The target is the transcriptional regulator MraZ from Parvularcula.

Target sequence: MATVEGQVTERGDLRAAARFTGRFPGKLDTKSRVVIPTEFRQQLVAPEVYAFPSLTEDVLQLGTAEMLADLLEAIAGQDVYDEDRWLIEEEITAGVLRLAIDETGRVSLPKNLREHAKLSGPVGFAGRGRHFILADAAWLEARRLKARQAAGRHAETLRARSLPSVQSGRKS

Starting minibinder: SPAAGFNRYPHPARRGFKELLLRLLQENGATEEEIARVIRRAKEEGMTAEETAMEMIRLLKRVIS

Predicted structure:
């Protein structure tokens, strides 16, 4: 691993954004808590995460203040007056929570967050780069299968358009 | 009489958005003086609400880096 000096230099040099990759199973316990994966906790600078309900999916978006700064920048940077922008601003303002991570790596999920993502027991975490998501386990599995099906369709289209090779005998 | 909240009356959600930014700044280590400096600059330069929000976000990115 890099030395402590290397990490200090990285702090002053490459403002290292949190990096969230991978999928990890989890569970909502009887006290409405989940364990944040160790791999994701290692990317945090404080024992806390920001969370809000995804605007487009039945998932929770989680991350550092950097995730929120990027989101708020994208919204505030629009120079076109739009009624939908104000509704989006209102929803984000109402939905953002700061959740403390306890010494065992758990966060308590308020009811509104659990209801948005329909969490009741088995859950999953997935990295999205600069943030991560928490979702019902079945939702996350269905999303994974959908992505594999889409990749299969794209691979066939790419082969048909680019170079006929191992697929030359396949006709749809 | 005023048909437009457009030019004279910022949408109420914009005030909540600004308060979220202030809260994030405070939670992430921005000092009262740093925040006041952004507000003062915004007034001195006649910045719009959008420009002011962008400066607050820039400060936020600086303090969390």

Nothing here is measured experimentally; all structures and binding effects are computed predictions.

## Variant 1

Problem: Is I57Q likely to harm binding?

Solution: Yes, severely, the prediction suggests. Binder Ile57, in helix 4, packs against target Leu72 and Glu73. Polar glutamine probably suits this hydrophobic contact poorly, and no reliable pose emerges.

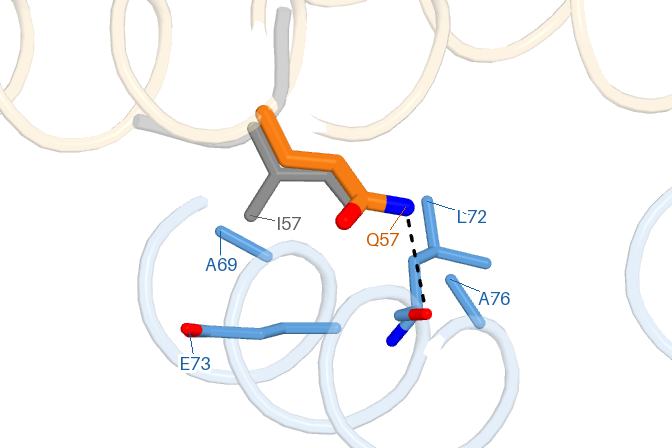
I57Q near target Leu72 and Glu73, with the old side chain gray, the new one orange and target residues blue. Here and below, any dashes link polar atoms that lie close in one sampled model; the text counts only contacts that most of the models share.

## Variant 2

Problem: Would L20P, L21M and I64K make a stronger or weaker candidate?

Solution: Much weaker, by prediction. The binder's helix 2 leucines both contact target Leu72, while its Ile64 meets target Ala65 and Glu66. The pose becomes uncertain. Proline may disrupt the helix, but no mutation is isolated.

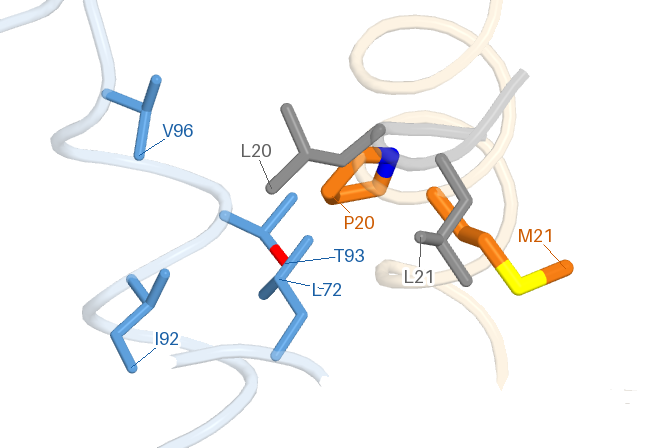
L20P and L21M, overlaid on the earlier pose, near target Leu72 and Val96.

## Variant 3

Problem: Does R14Y raise, lower or preserve binding?

Solution: It preserves predicted binding. Binder Arg14, in helix 2, forms a salt bridge with target Glu89 but sits near the like-charged target Arg85. Tyrosine gives up both and packs against target Trp86, apparently an even trade. Arg14 stays.

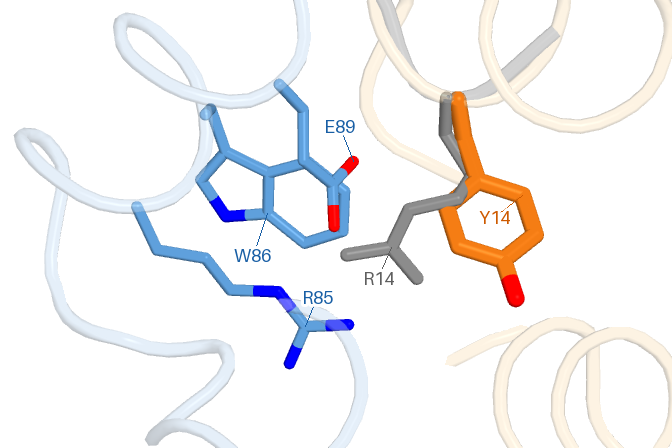
R14Y with target Arg85, Trp86 and Glu89.

## Variant 4

Problem: Gain, loss or no change from F6Q?

Solution: Essentially no predicted change. Neither side chain at this helix 1 position contacts the target consistently, which probably explains the tolerance. The binder keeps Phe6.

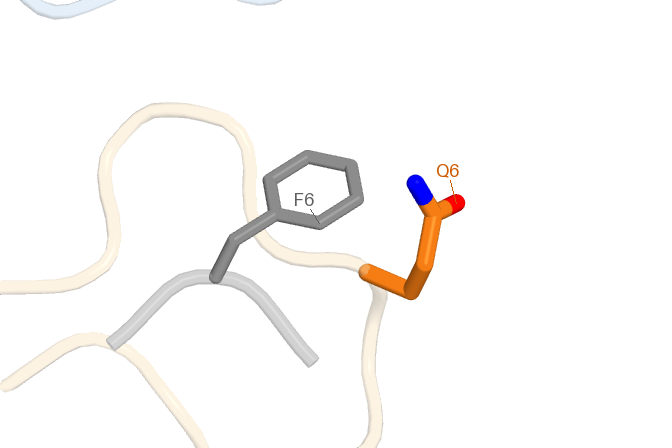
F6Q, with the old binder overlaid on the new pose and no target residue nearby.

## Variant 5

Problem: How do A13D, F17Q and L20Y affect binding strength?

Solution: Predicted strength falls sharply, leaving no dependable pose. Binder Ala13 adjoins target Glu90, which could repel aspartate. Binder Phe17 and Leu20 cover the hydrophobic patch around target Leu72, where added polarity may be costly. Their separate effects are unknown.

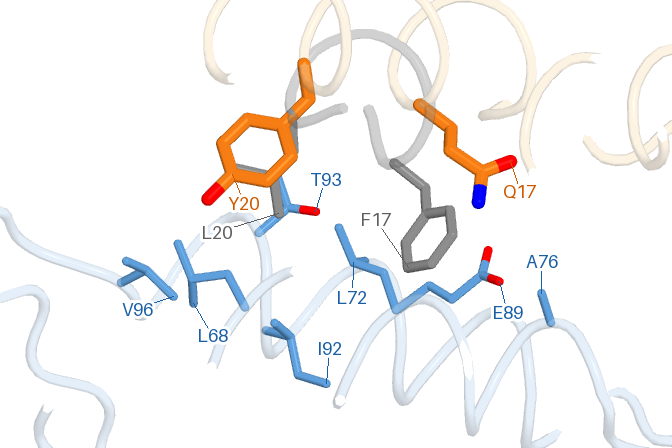
L20Y and F17Q near target Leu72, Glu89 and Val96.

## Variant 6

Problem: N28A, I57G and K61R would impair target recognition. True?

Solution: True, and heavily so in the model, which finds no convincing pose. Binder Asn28 hydrogen-bonds to target Tyr50, which alanine's side chain cannot do. Glycine removes binder Ile57's packing surface, while arginine retains Lys61's charge. The first two are plausible but unproven causes.

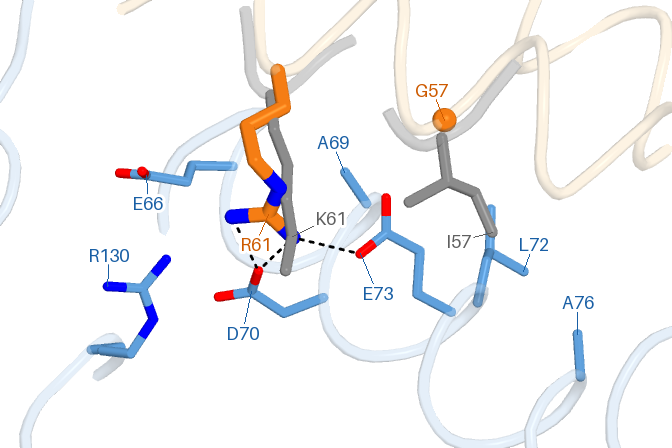
K61R and I57G near target Asp70, Leu72 and Glu73.

## Variant 7

Problem: Are F6L, A13S and E27V likely to harm binding?

Solution: Yes, predicted binding weakens and the pose is uncertain. Binder Phe6 has no lasting contact, Ala13 touches target Glu90, and Glu27 hydrogen-bonds to target Tyr50 and rests against target Arg98. Valine cannot make that bond, which may contribute.

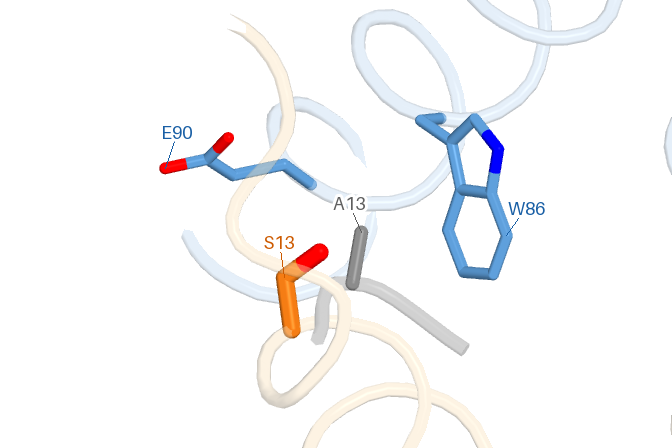
A13S with target Trp86 and Glu90.

## Variant 8

Problem: Would F6M, A13V and K61V make a stronger or weaker candidate?

Solution: Far weaker, the model suggests, with no trustworthy pose. Binder Lys61 forms salt bridges with target Asp70 and Glu73, which valine cannot. Binder Val13 might also crowd target Glu90, so the cause remains unresolved.

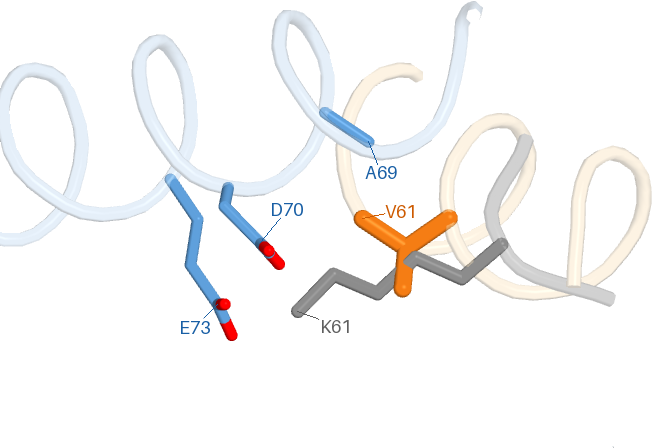
K61V, overlaid on the earlier pose, with target Ala69, Asp70 and Glu73.

## Variant 9

Problem: Does L20V raise, lower or preserve binding?

Solution: It greatly lowers predicted binding, and no clear pose remains. Binder Leu20 reaches target Leu72 and Val96. Valine is also hydrophobic, but shorter and less suited to helices, so hydrophobicity alone seems insufficient.

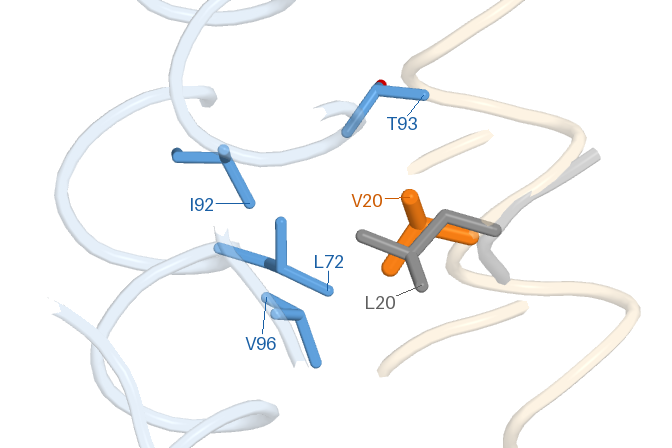
L20V near target Leu72, Ile92, Thr93 and Val96.

## Variant 10

Problem: Gain, loss or no change from L20P alone?

Solution: A large predicted loss, without a credible pose. Proline lacks leucine's reach toward target Leu72 and Val96 and probably distorts helix 2. It could by itself account for variant 2's result. The working design is still the starting sequence.

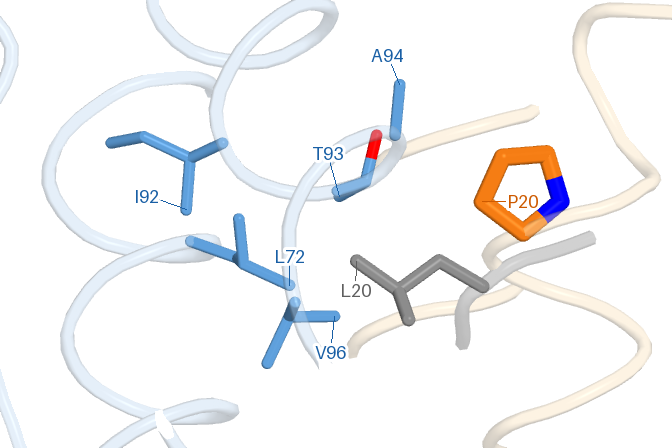
L20P near target Leu72, Ile92 and Val96.

## Variant 11

Problem: How do R14D, M54R and K61R affect binding strength?

Solution: Predicted strength increases, and this becomes the working design. Binder Asp14 pairs with target Arg85 and hydrogen-bonds to target Trp86, though it now faces like-charged Glu89. Binder Arg61 keeps both salt bridges and adds a hydrogen bond to target Ala69's backbone, despite lying near target Arg130. Binder Arg54 only grazes the target, whereas Met54 packed against its Glu73 and Ala76. The new polar contacts may help, but credit cannot be divided.

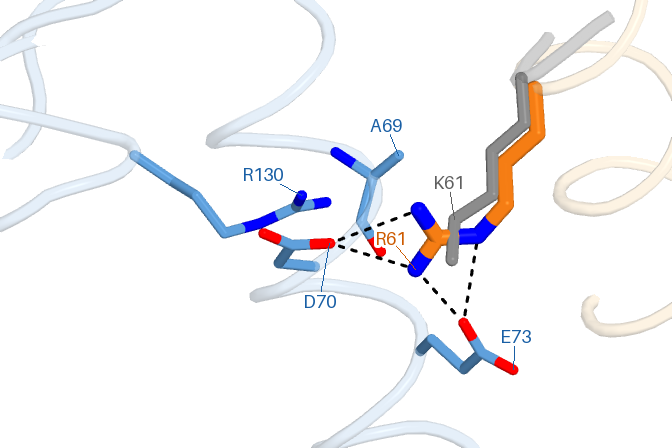
K61R with target Ala69, Asp70, Glu73 and Arg130.

## Variant 12

Problem: L20F would impair target recognition. True?

Solution: Not true; predicted recognition improves, and Phe20 joins the working design. Its ring keeps leucine's contacts with target Leu72 and Val96 and adds Ile92 and Thr93, apparently filling the patch better. Binder Arg54 gains a hydrogen bond to target Ala76's backbone, although some packing elsewhere disappears.

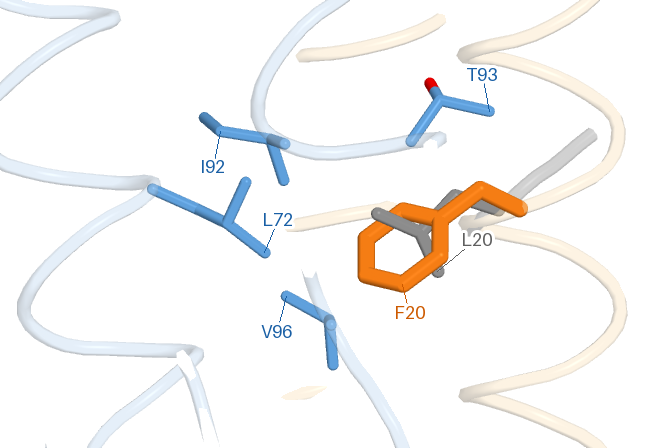
L20F with target Leu72, Ile92, Thr93 and Val96.

## Variant 13

Problem: Is H11V likely to harm binding?

Solution: Yes, the model predicts harm. Binder His11, in a loop, rests against target Trp86, while valine makes no consistent contact. Binder Ala13 also loses Trp86, and Asp14 loses its salt bridge to target Arg85, suggesting that the loop supports its neighbors.

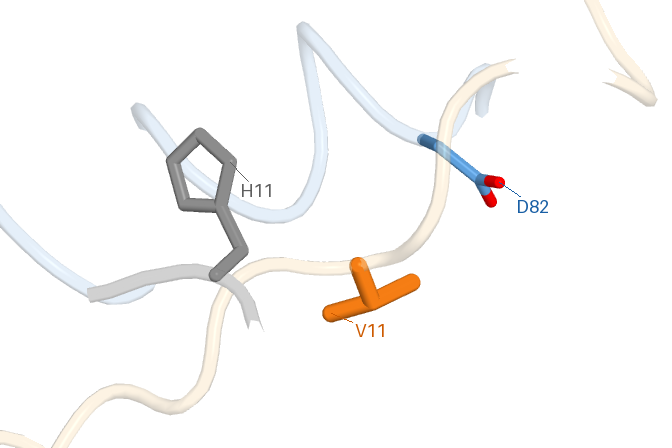
H11V near target Asp82, with the old binder overlaid on the new pose.

## Variant 14

Problem: Would K18L, A53K and S65Q make a stronger or weaker candidate?

Solution: Stronger, by prediction, and all three enter the working design. Binder Lys53, in helix 4, packs and forms a salt bridge with target Glu89, which Ala53 did not reach. Binder Asp14 gains packing on target Trp86 but loses its Arg85 bridge. Leu18 and Gln65 make no stable target contacts, so Lys53 is the likeliest contributor, though untested alone.

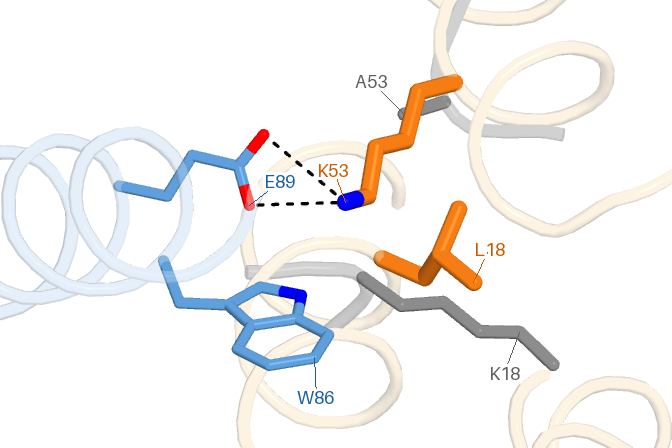
A53K and K18L, with target Trp86 and Glu89.

## Variant 15

Problem: Do D14Y, F17H and R54K raise, lower or preserve binding?

Solution: They lower predicted binding steeply, and the pose shifts. Binder His17 loses phenylalanine's contacts with target Leu72 and Ile92. Tyr14 and Lys54 lose the hydrogen bonds to target Trp86 and Ala76, respectively. Tyr14 was tolerated earlier, so lost hydrophobic packing is a reasonable but unconfirmed explanation.

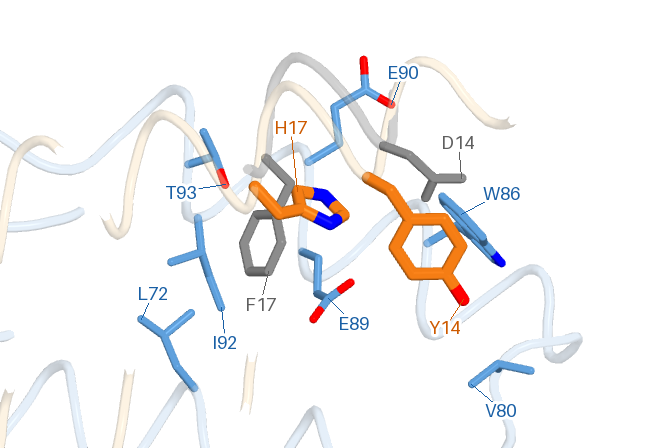
F17H and D14Y near target Leu72, Trp86, Glu89 and Ile92.

## Variant 16

Problem: Gain, loss or no change from K53R?

Solution: A predicted loss. Arginine keeps lysine's salt bridge to target Glu89 but loses the packing and approaches the positive target Arg85. These costs seem to outweigh binder Asp14's restored bridge to Arg85.

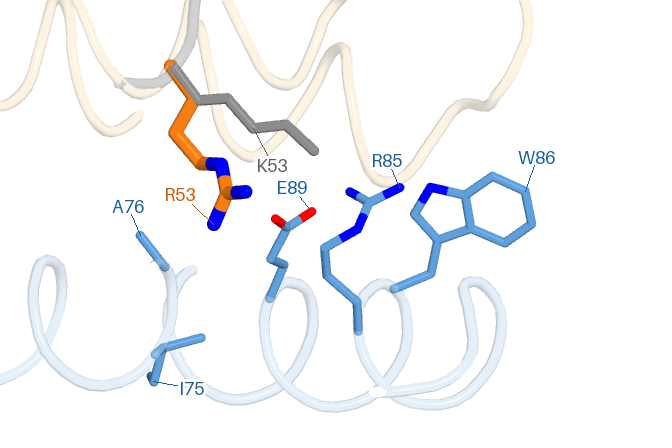
K53R with target Arg85, Trp86 and Glu89.

## Variant 17

Problem: How does H11N affect binding strength?

Solution: Predicted strength is about the same. Asparagine, unlike valine, keeps histidine's contact with target Trp86, suggesting that this contact matters more than having a ring. The working design retains His11.

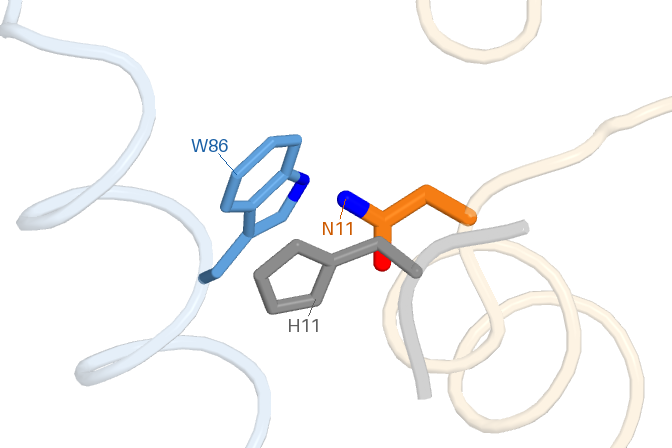
H11N with target Trp86.

## Variant 18

Problem: D14G would impair target recognition. True?

Solution: True, according to the model. Binder Asp14 packs against and hydrogen-bonds to target Trp86, which glycine scarcely touches. That loss, perhaps with a less stable helix, seems to outweigh removing a negative charge near target Glu89.

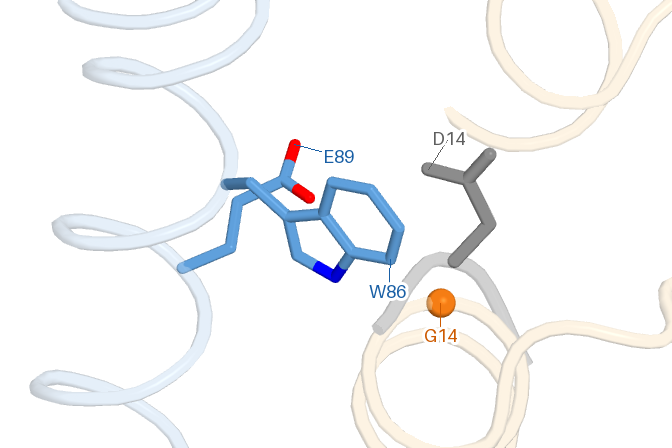
D14G with target Trp86 and Glu89.

## What the predictions favor

The best design is variant 14, carrying R14D, K18L, L20F, A53K, M54R, K61R and S65Q. It has a confidently modelled interface and is predicted to bind far better than the start.

Final sequence: SPAAGFNRYPHPADRGFLEFLLRLLQENGATEEEIARVIRRAKEEGMTAEETKREMIRLLRRVIQ

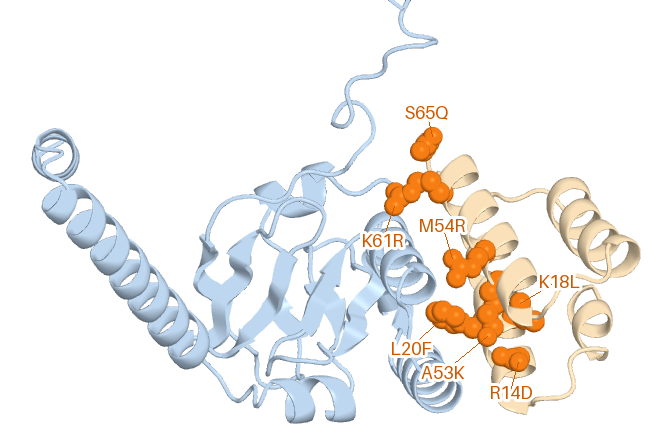
The final complex, with the target pale blue, the binder pale orange and changed side chains as orange spheres.

The predictions favor substantial hydrophobic side chains over target Leu72, Ile92 and Val96, supplied by binder Phe17, Phe20, Leu21 and Ile57. Single mutations give the clearest support for Phe20 and Ile57.

Around that patch, they favor binder His11 or Asn11 against target Trp86, with Asp14 adding a hydrogen bond. Lysine suits binder position 53, beside target Glu89, better than arginine. With evidence only from combined mutations, they also favor a positive residue at binder position 61 for target Asp70 and Glu73, and hydrogen-bonding residues at 27 and 28 for target Tyr50.

In the binder, the predictions argue against valine or proline at 20, glutamine at 57, valine at 11 and glycine at 14.